User: The target is a bacterial PPC domain-containing protein, with this sequence: MLNYEFKKIKDTYILRLNKGAEIIQSIKDFCNENNIKTGTVQGIGAVNSATFGFFNPENKKYQERTFSDPREITSLLGNITTKNGEIYLHLHMNTSGADYNTIGGHLISATISLTGEIFITQIDTAIERFHDENTGLNLFKF

The starting binder is a nanobody: QVQLVESGGGLVQAEGSLRLSCLVSGDLISIYSSGWYRQAPGKQREFVARINSRGKTEYADSVRGRFTISKDNSKKTLYLQMGSLQPEDTAVYYCRLDVHFSYWGQGTQVTVSS

Predicted starting complex, target first:
Amino acid sequence: MLNYEFKKIKDTYILRLNKGAEIIQSIKDFCNENNIKTGTVQGIGAVNSATFGFFNPENKKYQERTFSDPREITSLLGNITTKNGEIYLHLHMNTSGADYNTIGGHLISATISLTGEIFITQIDTAIERFHDENTGLNLFKF
Amino acid sequence: QVQLVESGGGLVQAEGSLRLSCLVSGDLISIYSSGWYRQAPGKQREFVARINSRGKTEYADSVRGRFTISKDNSKKTLYLQMGSLQPEDTAVYYCRLDVHFSYWGQGTQVTVSS
């Protein structure tokens, strides 16, 4: 179920994610409902569950860790594009916990514990992604 | 640790059926698109079917009408129902979770004999 509220000003959306919202799915749903196919994402907030990824270039394997303690979102940054006609989010996030240490990486999933405060700027163009076998990544296609 | 574990492969006669399963750790199948790919010996891995987080499906032309992709978010499982199998369907079938970095299963062998 969608768990956000927003306001639109020209090409900018000011979005609040409510407690319990999962960040990736909520922004994807928001983009689908508002026909946002290309844009930028920036935000801050608080989470009580976050899973981060890291691609290890030495062994070409994907690593991930989940943190279940309350954490401040000190940065949430990324972009909105499409892949196979579907909204594709590429977001990185940094967080700090009660010890003020910073932990972050590629955002795989995270749940809002209090609020998420997000600005989305729509870009009026189409950027698709393609899977590149050489890197193993979903790259921008120009 | 995200893991994708395929099962259901095997040897089957032409025109037969098989159902592949892929157990995906976590709740990621509800968030991300997932799908099936296959690779025959000496060939590049090719797309078979995908299903997005909202349930929309897509198929390669070579399997449309014969294969059905589905998922059960509560069981964290992706399925491929394969019908009317032909020898040309012989391959290792891989489950994929479409995050920015690819998550792939180890594959399950499907062999279709005439």

What is the site like?

Model: It is mostly strands, with a helix alongside. Numbering runs sequentially along each chain, not by an antibody scheme. The binder's CDR3 loop meets an aromatic patch including target Phe55, Tyr62, Tyr88 and His106. CDR1 rests against target Ile24 and Ile108, and CDR2 reaches the polar target residues Asn84 and Glu86. All structures and outcomes here are computed, not measured in an assay.

User: How would Ile31→Phe, Arg50→Gln and Ser53→His in the binder change the interaction?

Model: They are predicted to weaken it. Binder Ile31 originally lies against target Glu22 and Ile24, and binder Arg50 against target Asn84, while binder Ser53 makes little contact. The mutant cannot be placed reliably, so the cause is unclear.

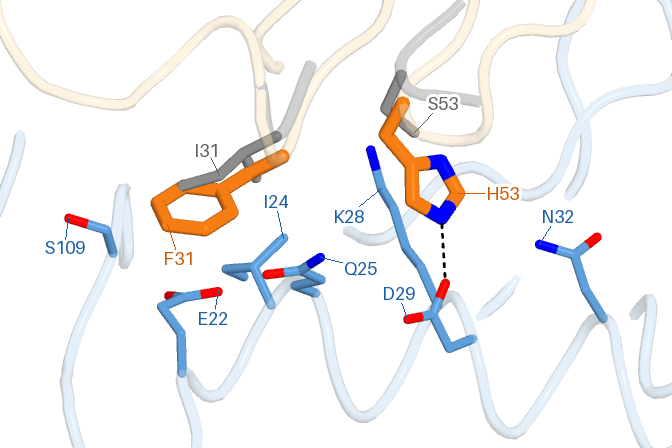
Ile31→Phe and Ser53→His near target Glu22, Ile24 and Lys28, with old side chains gray, new ones orange and target residues blue. Only one of the repeated predictions is pictured each time, with dashes for its possible hydrogen bonds; the text follows the consensus of the predictions, so the two can differ.

User: Should Arg96→Asn with Phe101→Val be considered a gain-of-binding mutant?

Model: No, predicted binding is about the same. Binder Asn96 removes a positive charge near target Lys83 but gives up a hydrogen bond to target His131. The smaller binder Val101 still touches target Phe55 and Tyr62, though not Leu137. Gains and losses may cancel.

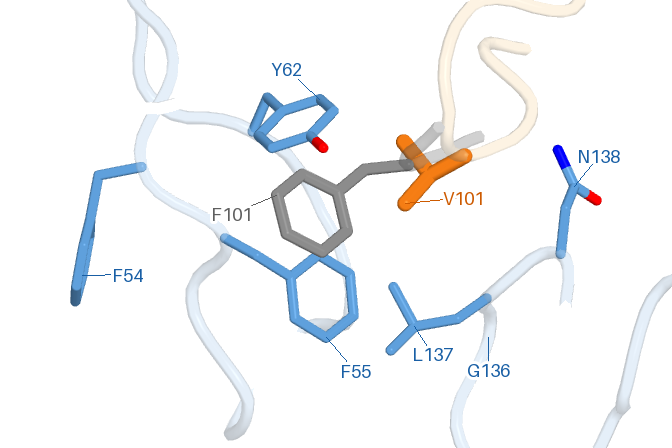
Phe101→Val beside target Phe55, Tyr62 and Leu137.

User: After Ser30→Glu, Phe101→Tyr and Tyr103→His, does binding go down?

Model: No, it is expected to stay level. Binder Tyr101 trades target Leu137 for Phe54 and His106. Binder His103 keeps contact with target Tyr62 but loses the hydrogen bond to target Glu64, and binder position 30 remains peripheral.

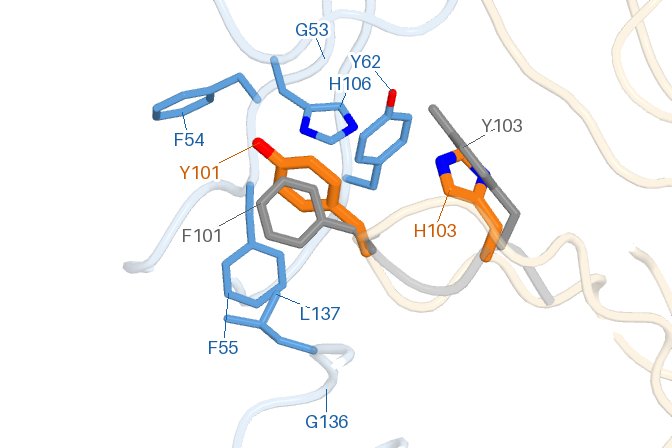
Phe101→Tyr and Tyr103→His near target Phe55, Tyr62 and His106.

User: How's binding affected by Tyr32→Arg and Ser33→Leu?

Model: Very negatively, in the prediction. Binder Tyr32 normally rests on target Ile24 and Ile108 and hydrogen-bonds to the latter's backbone, while binder Ser33 only grazes target Glu86. A charge may suit that greasy patch poorly, but the mutant has no dependable structure to confirm this.

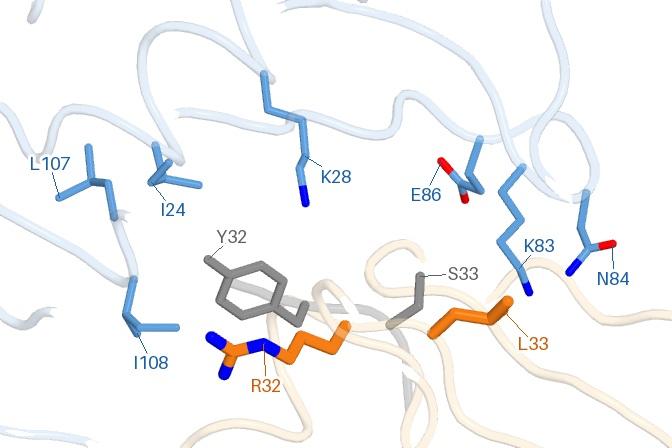
Tyr32→Arg and Ser33→Leu near target Ile24, Glu86 and Ile108.

User: Tell me whether the Ile31→Tyr, Tyr103→Trp mutant gains or loses affinity.

Model: Neither; predicted affinity is essentially unchanged. Binder Tyr31 exchanges target Ile24 for Gln25 and Ser109, retaining its backbone hydrogen bond to target Lys28. Binder Trp103 still leans on target Tyr62, without the bond to target Glu64.

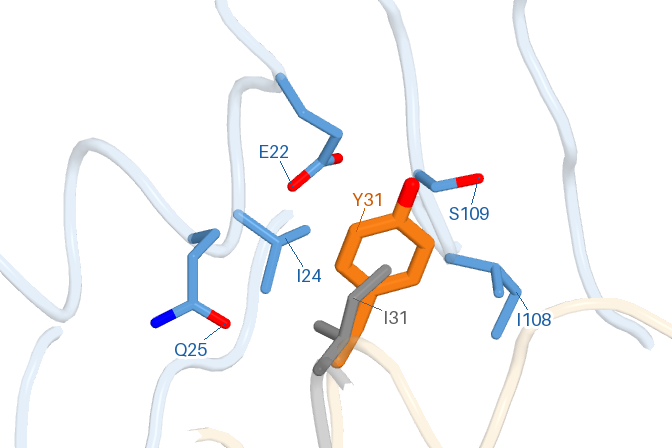
Ile31→Tyr among target Glu22, Ile24, Gln25 and Ser109.

User: Could Ile31→His and Tyr32→Glu weaken the interaction?

Model: Yes, they are predicted to weaken it. Both original side chains cover target Ile24, and binder Tyr32 also covers target Ile108. More polar replacements plausibly fit worse there, although the mutant's placement is uncertain.

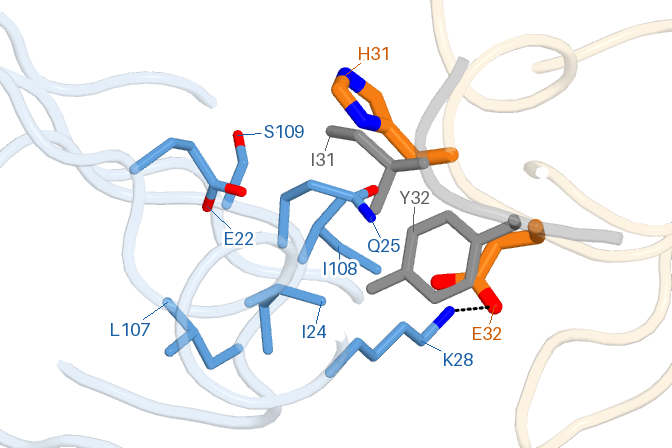
Ile31→His and Tyr32→Glu near target Glu22, Ile24 and Ile108.

User: How would Arg96→Phe and Phe101→Tyr change the interaction?

Model: They aren't expected to change it. Binder Phe96 makes no lasting contact, shedding both the likely repulsion from target Lys83 and the bond to target His131. Binder Tyr101 keeps phenylalanine's partners and adds target Gly136, apparently a conservative exchange.

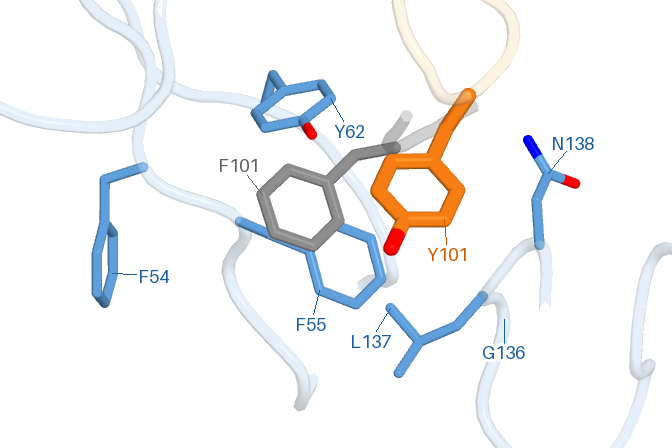
Phe101→Tyr beside target Phe55, Tyr62, Gly136 and Leu137.

User: Does Arg50→Tyr with Asn52→Arg count as a gain-of-binding mutant?

Model: No, it loses predicted binding. Binder Arg50 and Asn52 originally touch target Asn84 and Glu86, respectively. Arginine might seem a natural partner for that glutamate, but no trustworthy arrangement emerges, leaving the loss unexplained.

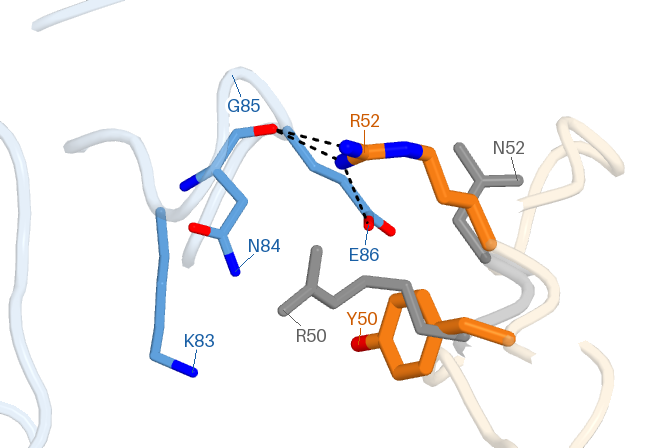
Arg50→Tyr and Asn52→Arg near target Asn84 and Glu86.

User: With Ile31→Leu and Phe101→Trp, does binding go down?

Model: No, predicted binding rises sharply, making this the best design so far. Binder Trp101 keeps target Phe55, Tyr62 and Leu137 and also reaches Gly53 and His106, so its larger ring probably fills the aromatic patch better. Binder Leu31 touches target Glu22 and Gln25 and preserves the backbone bond to target Lys28. Neither substitution appears alone, so the credit cannot be divided.

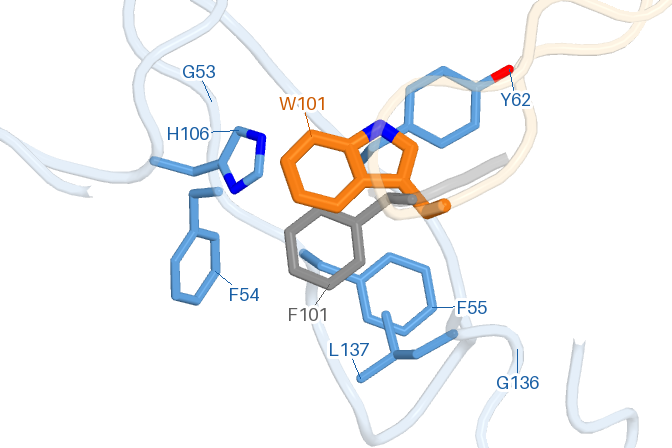
Phe101→Trp among target Gly53, Phe55, Tyr62, His106 and Leu137.

User: On that design, how's binding affected by Asn52→Gln and Ser53→Thr?

Model: Positively, by prediction, and both carry forward. The longer binder Gln52 stays against target Glu86 and adds a hydrogen bond to the backbone of target Asn84. Where serine hardly made contact, binder Thr53 bonds to target Glu86 through both side chain and backbone. Neutral hydrogen-bond donors seem to suit this polar edge.

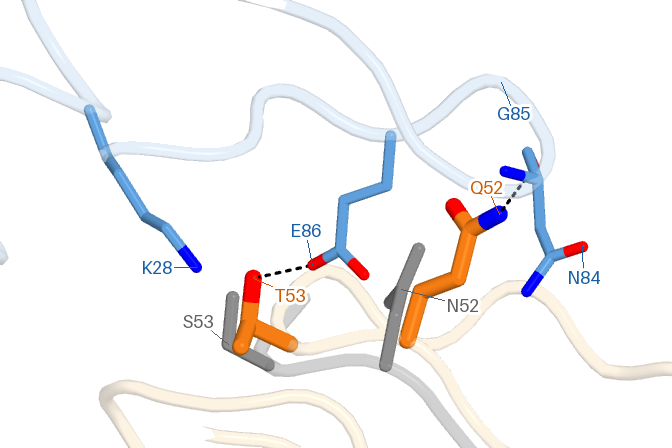
Asn52→Gln and Ser53→Thr beside target Asn84 and Glu86.

User: Tell me whether adding Ser30→Trp and Ser33→Thr gains or loses affinity.

Model: It loses modelled affinity against the best design so far. Binder Trp30 merely brushes target Gln25, as serine does, and binder Thr33 gains a hydrogen bond to target Glu86. These contacts don't account for the decline.

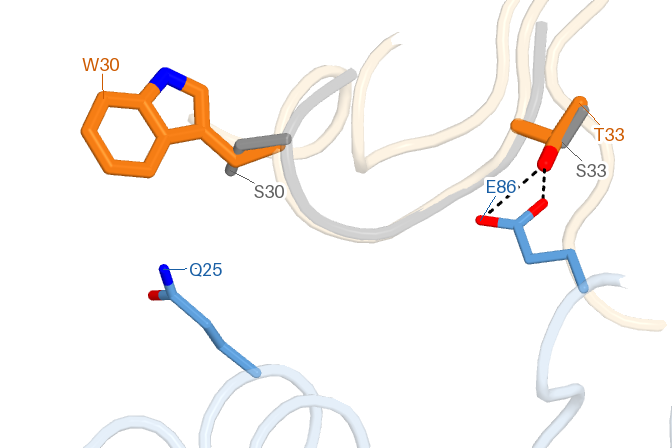
Ser30→Trp and Ser33→Thr near target Gln25 and Glu86.

User: Could Tyr32→Val, Arg96→His and Asp98→Glu weaken the interaction?

Model: Yes, a large weakening is predicted. Binder Val32 loses tyrosine's hydrogen bond and most of its contact with target Ile108, and the nanobody shifts. Binder Glu98 preserves aspartate's salt bridge to target Lys83 and bond to target Asn138, while binder His96 has no stable partner. Losing the tyrosine is a plausible cause, though not an isolated one.

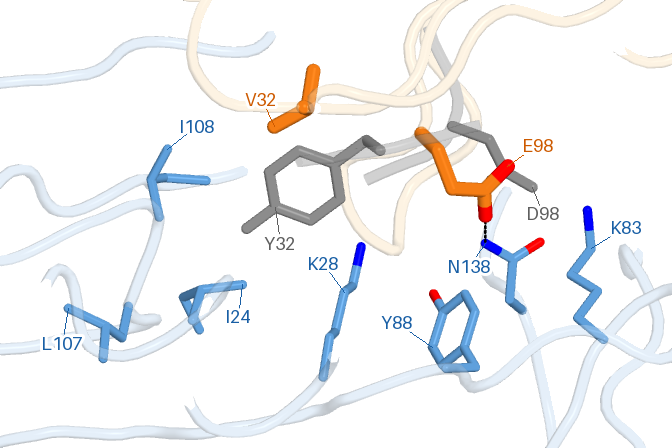
Tyr32→Val and Asp98→Glu near target Lys83, Ile108 and Asn138.

User: How would Gln52→Asn and His100→Asp change the interaction?

Model: They are expected to weaken it greatly. Binder Asn52 loses the bond to target Asn84. Binder Asp100 hydrogen-bonds to target Tyr88 and His90, but lacks histidine's packing against target Leu137 and Asn138 and its backbone-to-backbone bond with the latter. Binder Trp101 also loses target Leu137, suggesting that CDR3 sits less snugly.

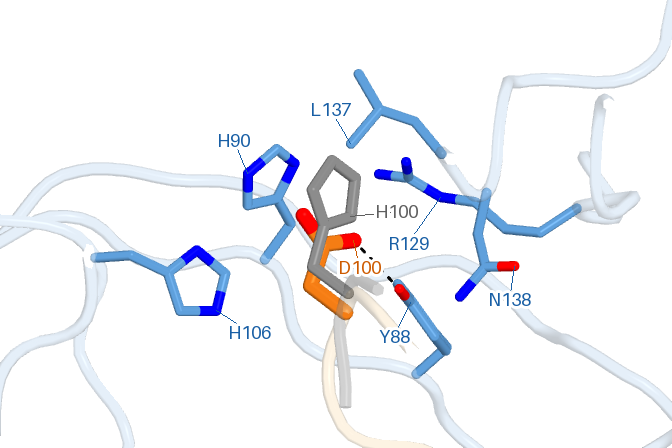
His100→Asp among target Tyr88, His90, Leu137 and Asn138.

User: Should the Tyr32→Phe, Arg50→His, His100→Arg mutant be considered a gain in binding?

Model: No, computed binding falls steeply. Binder Phe32 lacks the hydroxyl that presumably bonds to target Ile108, binder His50 replaces a contact with target Asn84, and binder Arg100 may fit poorly between target His90 and His106. Without a reliable model of this complex, those explanations remain guesses.

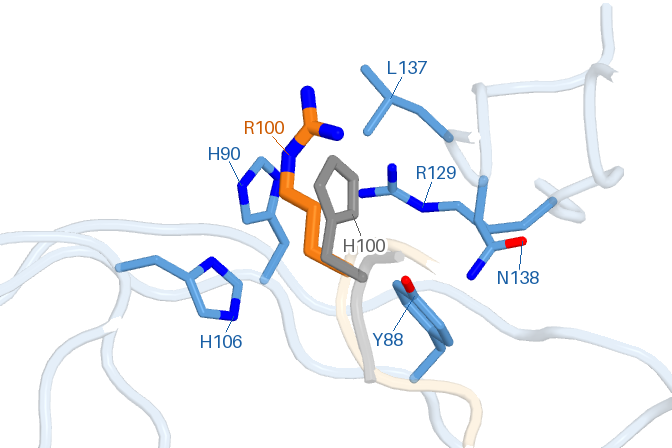
His100→Arg near target Tyr88, His90 and His106.

User: After Ser102→Val and Tyr103→Asn, does binding go down?

Model: Yes, it is predicted to go down. Binder Val102 gains contact with target His131 and a backbone bond with target Gly136. However, binder Asn103 keeps only target Tyr62, losing tyrosine's packing and hydrogen bond with target Glu64. That, with contacts lost elsewhere, may outweigh the gains.

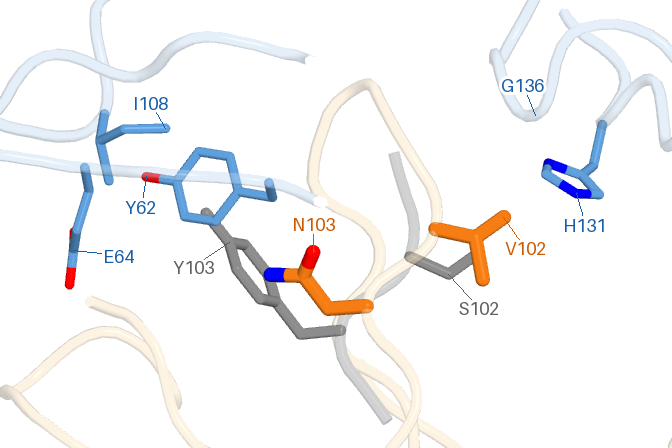
Ser102→Val and Tyr103→Asn near target Tyr62, Glu64 and His131.

User: How's binding affected by Val99→Ile, Ser102→His and Tyr103→Arg?

Model: Positively, in the prediction, and all three are kept. Binder Arg103 forms a salt bridge with target Glu64, where tyrosine offered a hydrogen bond, and also bonds to target Tyr62. Binder Ile99 reaches target Ile108 but loses a backbone bond to target Asn138, and binder His102 settles against target His131. Charge pairing and added packing may both contribute.

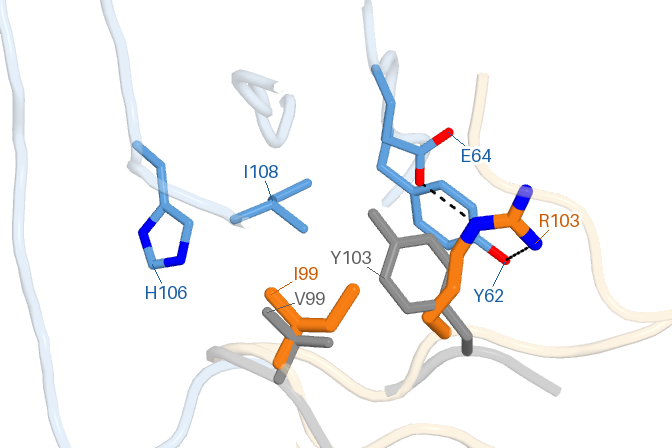
Val99→Ile and Tyr103→Arg near target Tyr62, Glu64 and Ile108.

User: Which design is best overall?

Model: The one combining Ile31→Leu, Asn52→Gln, Ser53→Thr, Val99→Ile, Phe101→Trp, Ser102→His and Tyr103→Arg. Its interface is confidently modelled, and its predicted binding is far better than the starting nanobody's. Its sequence is: QVQLVESGGGLVQAEGSLRLSCLVSGDLISLYSSGWYRQAPGKQREFVARIQTRGKTEYADSVRGRFTISKDNSKKTLYLQMGSLQPEDTAVYYCRLDIHWHRWGQGTQVTVSS

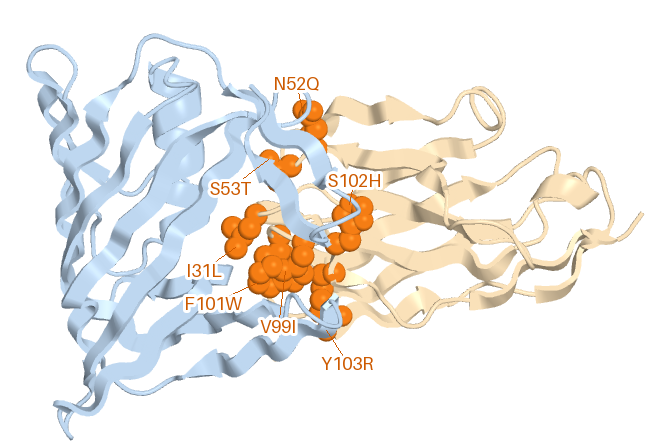
The whole final complex, with the target pale blue, the binder pale orange and side chains that differ from the start as orange spheres.

User: What does this target want from a binder?

Model: The predictions favor an interface centred on CDR3: an acid at binder position 98 facing target Lys83, histidine at binder 100 beside target Tyr88 and Asn138, and a large aromatic, tryptophan, at binder 101. They also favor binder Ile99 and His102 for packing, and binder Arg103 opposite target Glu64. On the flanks, they prefer binder Leu31 and Tyr32 near target Ile24 and Ile108, and neutral donors, binder Gln52 and Thr53, at target Asn84 and Glu86.

Because substitutions come in groups, these individual preferences are inferences. Binder position 96 appears tolerant, but the predictions argue against replacing binder Tyr32, Arg50 or His100, since every mutant that alters any of them fares worse.